The surface covered by the binder was a patch of strands and adjoining loops on the head decoration protein from Bradyrhizobium, where glutamates sat among small, polar and hydrophobic residues.

Target sequence: MATVLTEGRHPAEFILSEANGQRSRGNITIAENQEFEAGQVLAEITASGEYVAHDPAGAGGAAVATAIALYGATTEEGETADISAIVRDAEVNGKILIYKTGITAPQTEAAIEALADQGIIVR

Starting binder, a helical miniprotein of 78 residues: SEEEERRKRREAWREAREYAREFVEIFPDEEDPEVIKIFARFVLSRVAPGYSEEDAEYFVKLIEEKLRRARARRKAKQ

Modelled complex:
């Protein structure tokens, strides 16, 4: 008996549950100069209303985790992109969420708390 | 609505990015952080009156990053 099943990374792989996909998902605008894969923890820049990869040391709202990318994105300078993301009311698998390299445990806890404020529960 | 406010912010930010692009094009070697701060606040006072200190801090960092990228592109051509 040998079963070789290799599941590739799917856009919604991190979602454990959600009340309603249309309610939990939103279309968001990704800022310029971004590069990330599905599962990236995101933050909204207050001034622009655009989203960037969450940076616990960032400014302008970058340190406050508020969404999780359903799809990867790559944006050049001066370019934006619209993607679907989990923006509210979902449970997600914390083991496969993507944070900035070098994030500390307290910073991760803070990101999890900020996501919970959106109703996004990290398990 | 929340979507309408987000749209307004994106429109204002697009204008701010155009100012930053022009600044970087004209002054690619600018390194004085105070000059960058003054420029950033001037732009925000025009396109996003009522901006917060956090908005200004972010815009300064955005201009600095654009300057770094512009210099890097120049070196790659040498």
């Amino acid at each position: 008996m040998a079963t070789v099943l290799t599941e590739g990374r799917h856009p919604a792989e991190f979602i454990l549950s959600e009340a309603n996909g249309q309610r939990s998902r939103g279309n968001i605008t990704i800022a310029e100069n971004q590069e990330f894969e599905a599962g990236q923890v995101l933050a909204e820049i207050t001034a622009s209303g655009e989203y960037v990869a969450h940076d616990p040391a960032g400014a302008g709202g970058a340190a406050v985790a508020t969404a999780i990318a359903l799809y990867g994105a790559t944006t050049e300078e001066g370019e934006t992109a619209d993607i679907s993301a989990i923006v509210r009311d979902a449970e997600v698998n914390g083991k496969i969420l993507i944070y900035k390299t070098g994030i500390t445990a307290p910073q991760t806890e803070a990101a999890i708390e900020a996501l919970a404020d959106q109703g996004i529960i990290v398990r | 609505s929340e979507e309408e406010e987000r749209r307004k912010r994106r429109e204002a930010w697009r204008e701010a990015r155009e100012y930053a692009r022009e600044f970087v094009e004209i002054f690619p070697d600018e390194e004085d952080p105070e000059v960058i701060k003054i420029f950033a606040r001037f732009v925000l006072s025009r396109v996003a009156p009522g901006y917060s200190e956090e908005d200004a801090e972010y815009f300064v960092k955005l201009i600095e990053e654009k300057l770094r990228r512009a210099r890097a592109r120049r070196k790659a051509k040498q």

The patch comprised parts of target segments T29 to N33, E44 to V52, A59 to G61 and E77 to T80. Every structure and outcome here was computed, with no binding experiment behind it. A script chose the mutations, and each candidate was built from, and compared with, the best design so far, called the incumbent. All mutations were in the binder. The starting design had no reliably predicted placement on the target.

Candidate 1, L62→V with K66→R, against the incumbent: predicted worse. Both mutations lay in helix 3, one shortening a hydrophobic side chain and the other exchanging positively charged groups. Neither design could be placed on the target with confidence, so contacts offered no explanation. The starting design stayed.

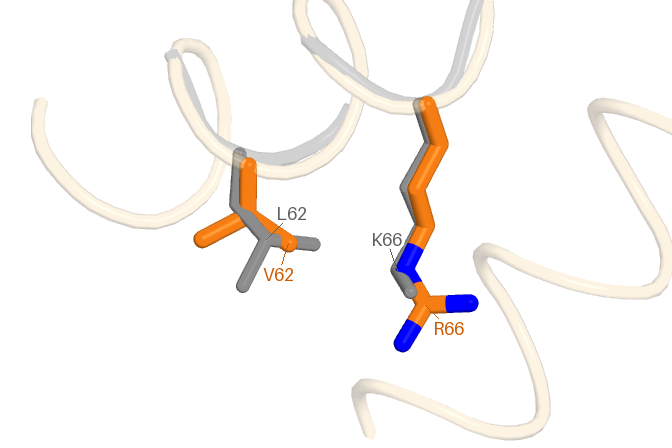
Binder mutations L62→V and K66→R, with old side chains gray and new ones orange; target residues, blue in the close-ups, were too distant to draw here. Dashes in these pictures mark polar contacts in a single prediction; the discussion ignores those that don't recur across predictions.

Predicted binding under E11→L and K37→R, candidate 2, was impaired. Helix 1 traded an acid for a hydrophobic residue, while helix 2 kept its positive charge. The binder's position remained uncertain, leaving the cause unknown, and the pair was dropped.

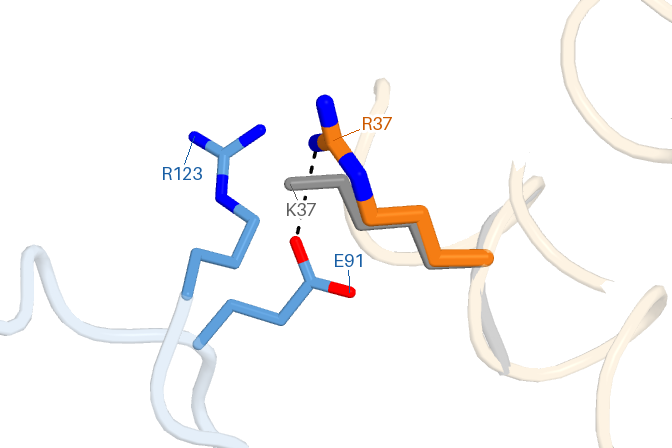
Binder mutation K37→R with target E91 and R123.

The Y58→I and R69→L mutations of candidate 3 compromised predicted affinity. They replaced an aromatic ring and a positive charge in helix 3 with aliphatic side chains. Again there was no trustworthy interface to interpret, and the starting design remained the incumbent.

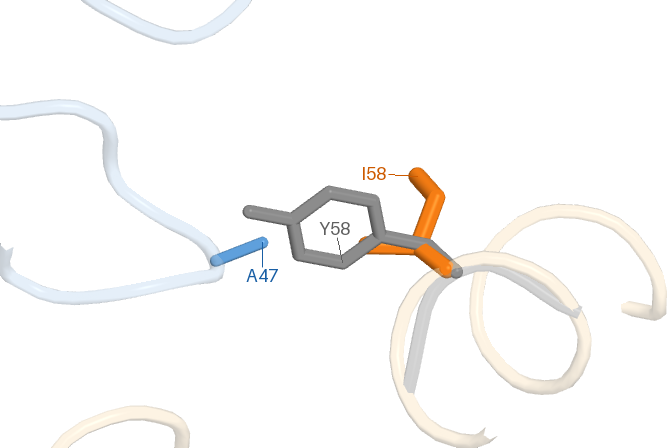
Binder mutation Y58→I with target A47.

Candidate 4, E54→D with R69→Q, against the incumbent: predicted far better. The binder now took up a definite position. At the start of helix 3, D54 rested against target A59 and hydrogen-bonded to the backbone of target G60 through both its own backbone and its side chain. Farther along, Q69 hydrogen-bonded to target N33 and lay against target E77. Aspartate, one methylene shorter than glutamate, plausibly suited such a close approach to a glycine loop, though neither mutation was tested alone. Both were carried forward.

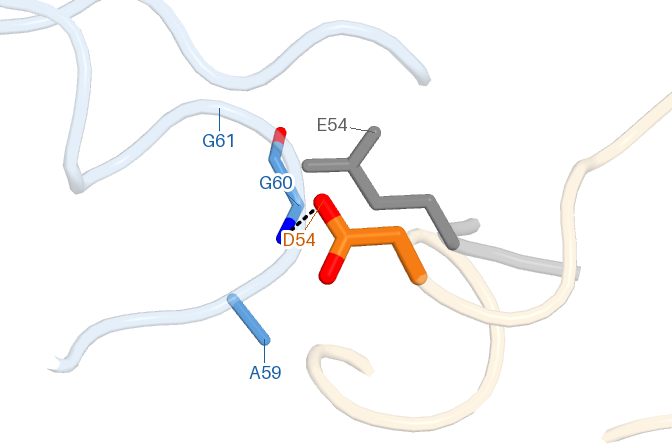
Binder mutation E54→D with target A59, G60 and G61.

Modelled binding under K66→R and Q69→N, candidate 5, was severely impaired. In the incumbent's helix 3, K66 formed salt bridges with target E32 and E77, and Q69 reached target N33. Although both mutations were conservative, the binder no longer had a dependable placement. Asparagine may have been too short to stand in for glutamine, but its effect could not be separated from that of the arginine. Neither was kept.

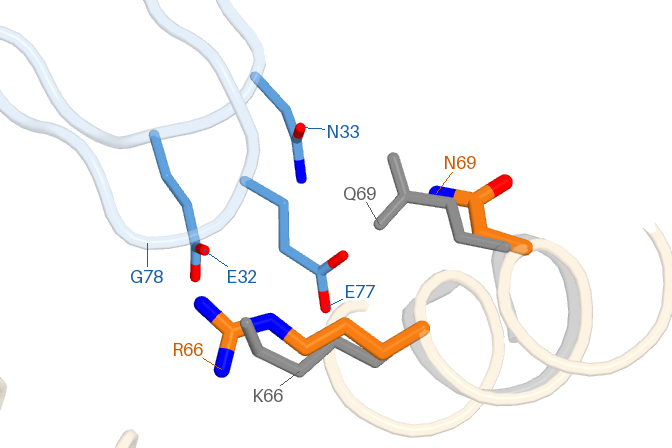
Binder mutations K66→R and Q69→N with target E32, N33, E77 and G78.

In candidate 6, R6→K and D54→E sharply reduced expected affinity. R6, in helix 1, had paired with target E44 and leaned on target G49, while D54 had held the target loop at A59 and G60. With both charges conserved, the complex still became uncertain. This suggested that side-chain length or hydrogen-bond geometry mattered at one or both sites. Candidate 4 remained the incumbent.

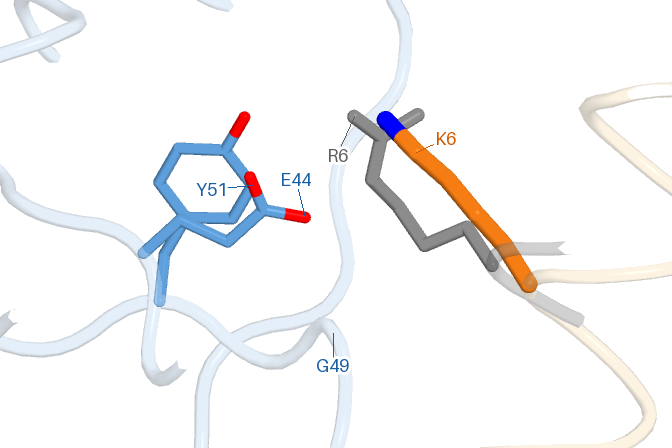
Binder mutation R6→K with target E44, G49 and Y51.

Candidate 7, E57→I with K61→S, against the incumbent: predicted better. In helix 3, I57 lay against target A59 as the glutamate had done. K61 had only grazed target A57, and S61 made no consistent contact. A hydrophobic side chain was probably a better neighbor for alanine's methyl group than a charged one, although removing the lysine could also have helped. Both mutations joined the incumbent.

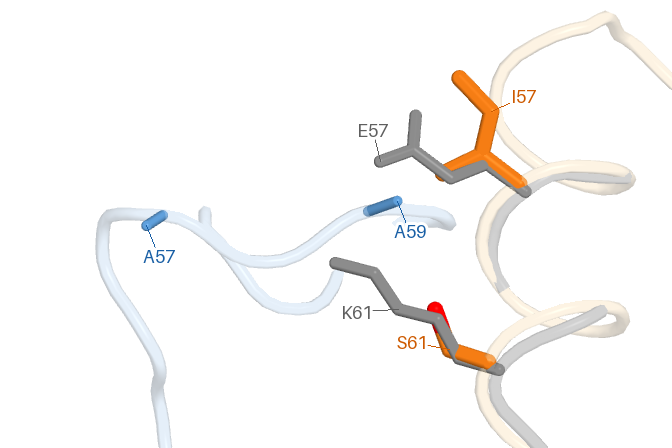
Binder mutations E57→I and K61→S with target A57 and A59.

Computed binding under R9→Q and R17→H, candidate 8, was greatly impaired. Both arginines faced the target from helix 1. R9 had formed a salt bridge with target E44, hydrogen-bonded to the backbone of T46 and lain across A47 and S48; R17 had paired with target E50 and touched E32. The shorter, largely neutral replacements left no reliable binding orientation, consistent with this acidic surface favoring a long positive side chain at one or both positions. The pair was discarded.

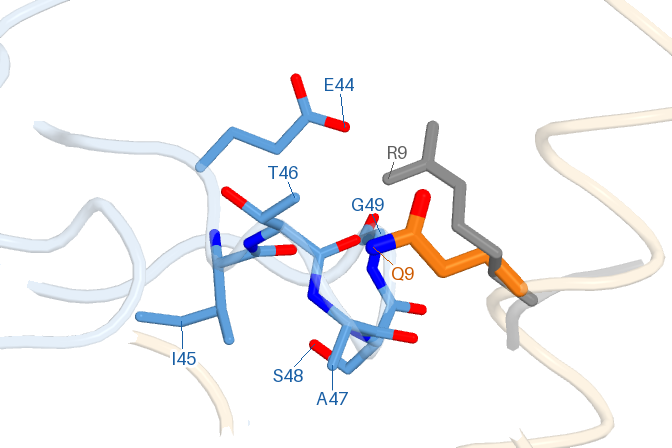
Binder mutation R9→Q with target residues E44 through G49.

The R6→N and R9→H mutations of candidate 9 heavily compromised predicted affinity. These arginines, about a turn apart on helix 1, had both formed salt bridges with target E44. Without them the binder could not be placed with confidence, probably because neither asparagine nor histidine offered that glutamate the same reach and charge. The incumbent was unchanged.

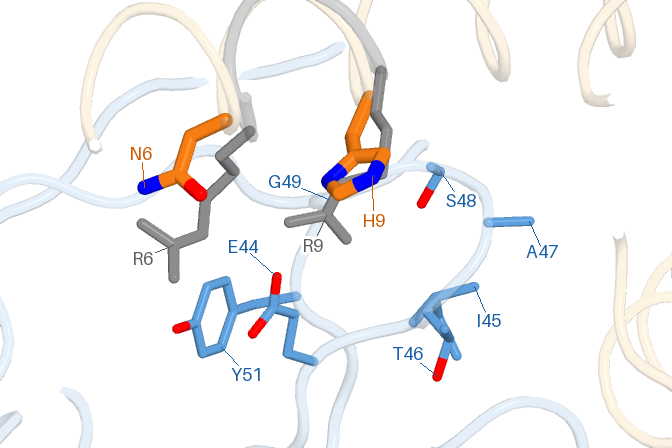
Binder mutations R6→N and R9→H with target E44 through G49 and Y51.

Candidate 10, W13→V with R17→K, against the incumbent: predicted far worse. In helix 1, W13 had covered target A47 and S48, whereas valine reached only S48. K17 kept the salt bridge to target E50 but lost arginine's contact with E32. Elsewhere, binder R6 let go of target E44 and G49, and binder R10 lost its hydrogen bond to target T29. The broad tryptophan ring may have helped seat the whole helix, though the lysine could have shared the blame. Both were rejected.

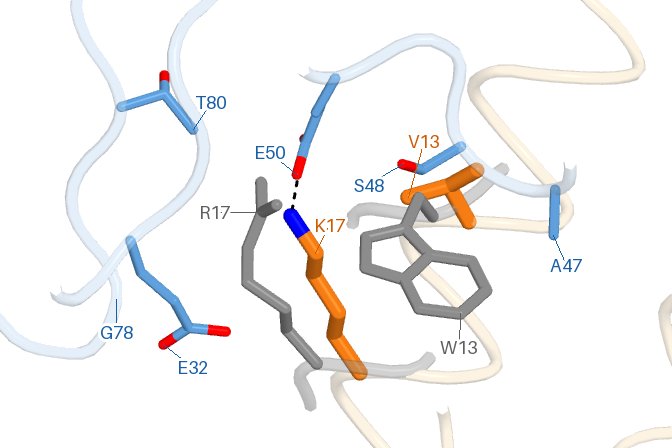
Binder mutations W13→V and R17→K with target residues including E32, A47, S48 and E50.

Predicted binding under R17→L and Q69→R, candidate 11, was roughly preserved. L17 still touched target E32 but gave up the salt bridge to E50. R69 rested on target N33 without glutamine's hydrogen bond or its contact with E77. Those interactions therefore seemed dispensable, unless the mutations offset each other. Tolerance of the original arginine at binder position 69 also hinted that D54 had mattered more in candidate 4. With no clear gain, the incumbent stayed.

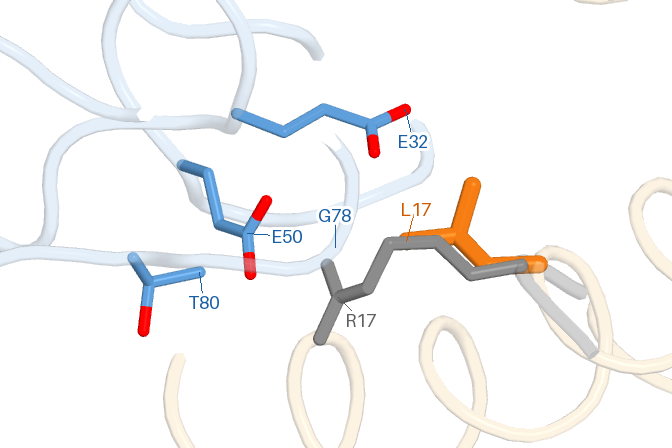
Binder mutation R17→L with target E32, E50, G78 and T80.

In candidate 12, D55→P and Y58→I greatly weakened modelled affinity. Early in helix 3, D55 had touched target A47, and the Y58 ring had spanned target I45, A59 and G60. No dependable complex emerged for the mutant. Proline could have disturbed the local backbone, and isoleucine probably lacked the ring's reach between strand and loop. Neither was retained.

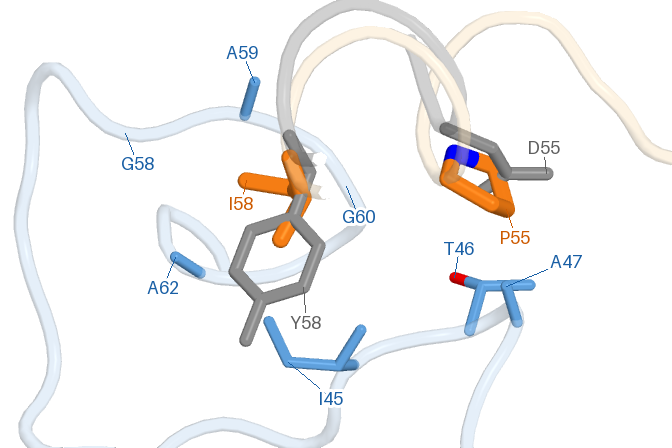
Binder mutations D55→P and Y58→I with target residues including I45, A47, A59 and G60.

Candidate 13, D55→A with Q69→H, against the incumbent: predicted far worse. A55 only brushed target A47, and H69 scarcely reached target N33 and E77, with the hydrogen bond gone. Binder D54 now leaned on target G60 but lost their backbone-to-backbone hydrogen bond, and binder R10 lost contact with target G49. Helix 3 appeared to have loosened at both mutated sites, so the loss could not be assigned to one. The pair was set aside.

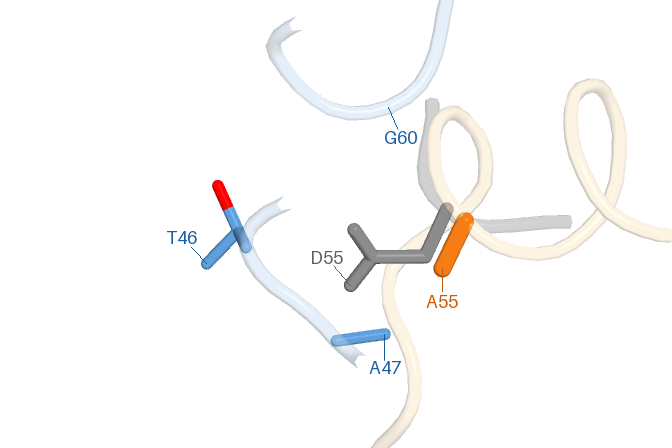
Binder mutation D55→A with target T46, A47 and G60.

Expected binding under D55→L and Y58→Q, candidate 14, was strongly impaired. L55 kept the contact with target A47. Q58 abandoned tyrosine's partners, target I45, A59 and G60, and instead hydrogen-bonded to target T46 and the backbone of A47, against which it also packed. Binder R9 came away from target A47 and S48, and binder D54 from target A59. New hydrogen bonds apparently did not make up for the lost packing, and the incumbent stood.

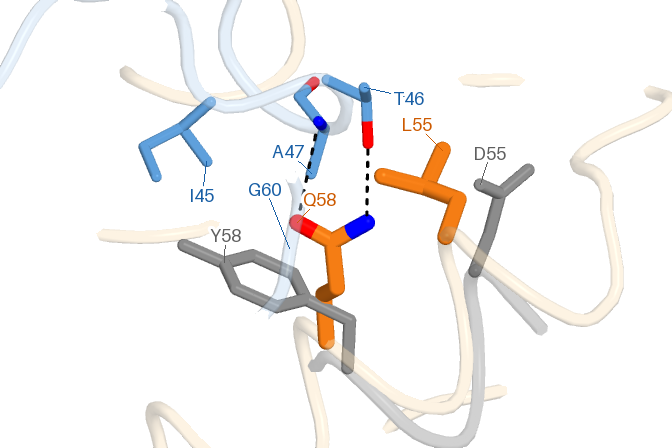
Binder mutations D55→L and Y58→Q with target I45, T46, A47 and G60.

The D54→K and R73→M mutations of candidate 15 severely compromised computed affinity. D54 had bonded to the backbone of target G60, and R73, late in helix 3, had formed a salt bridge with target E77. The mutant's placement was unreliable. A lysine side chain cannot accept a hydrogen bond as aspartate does, and methionine has no charge, so either could have been responsible. Both were dropped.

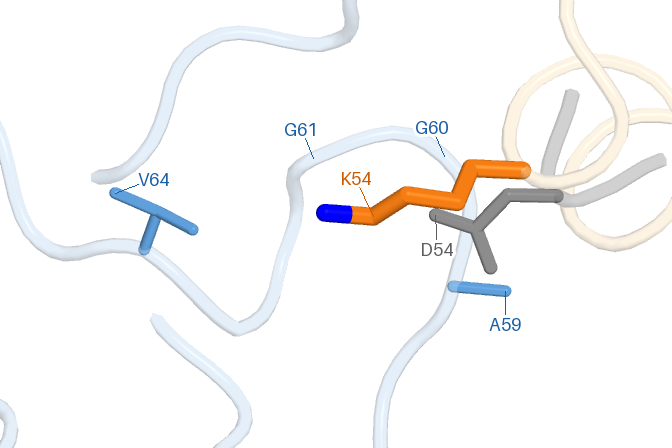
Binder mutation D54→K with target A59, G60, G61 and V64.

Candidate 16, E65→L with K66→R, against the incumbent: predicted better. In helix 3, E65 had made no lasting contact, whereas L65 packed against target N33. R66 kept the salt bridge to target E32 and lay against E77, with which lysine had also paired. Binder L62 gained contact with target E32, and binder R17 with target G78. The wider packing plausibly explained the gain, though neither mutation was isolated. Arginine was evidently acceptable at position 66 here, making Q69→N the likelier cause of the loss in candidate 5. Both new mutations were carried forward.

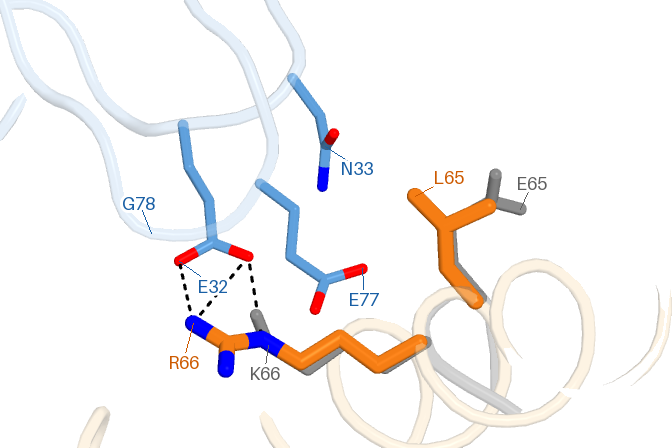
Binder mutations E65→L and K66→R with target E32, N33, E77 and G78.

Predicted binding under D54→R and Y58→I, candidate 17, was greatly impaired. D54 and Y58 had both engaged target A59 and G60, with the tyrosine also reaching I45. After their replacement the binder had no well-defined position. A long positive side chain in place of a short hydrogen-bond acceptor, together with loss of the ring, probably undid the fit to this loop. The pair was rejected.

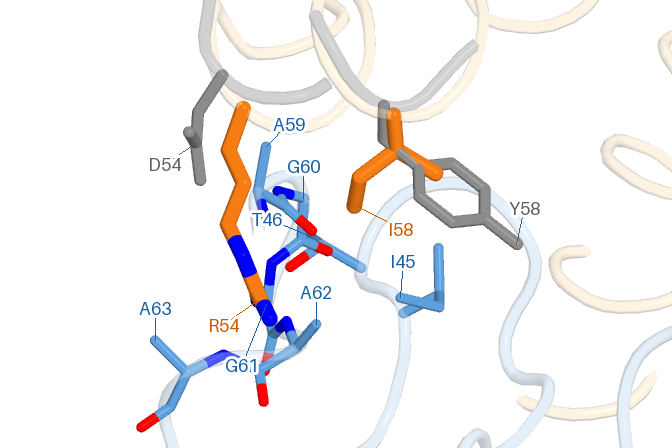
Binder mutations D54→R and Y58→I with target I45, T46 and A59 through A63.

The best design overall was candidate 16, which carried E54→D, E57→I, K61→S, E65→L, K66→R and R69→Q, all in helix 3. It was predicted to bind far better than the starting design, through a confidently modelled interface.

Final sequence: SEEEERRKRREAWREAREYAREFVEIFPDEEDPEVIKIFARFVLSRVAPGYSEDDAIYFVSLIELRLRQARARRKAKQ

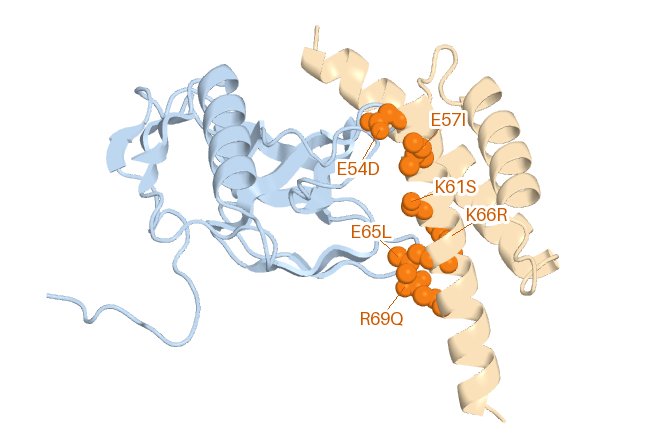
The final complex, with the target pale blue, the binder pale orange and side chains that differ from the start as orange spheres.

The predictions favored a binder that laid helices 1 and 3 across this patch, meeting its glutamates with arginines and its small residues with broad rings. On helix 1, that meant R6 and R9 paired with target E44, R10 hydrogen-bonded to target T29 and S48, and W13 covering target A47 and S48. The salt bridge from binder R17 to target E50 seemed more negotiable.

On helix 3, they favored a short aspartate at 54 against the backbone of target G60, aspartate at 55 beside target A47, a hydrophobic residue at 57 on target A59, and tyrosine at 58 between target I45 and the glycine loop. Farther along, the preferred design set leucines at 62 and 65 against target E32 and N33, arginines at 66 and 73 against target E32 and E77, and glutamine at 69 by target N33, where arginine also appeared tolerable.

The predictions argued against longer or positive residues at binder position 54, replacing D55, removing the rings at 13 and 58, exchanging the arginines at 6 and 9, and placing asparagine or histidine at 69. Because every mutation came paired with another, these preferences remained inferences, but conserving charge alone did not reliably preserve predicted binding; length and shape appeared to matter too.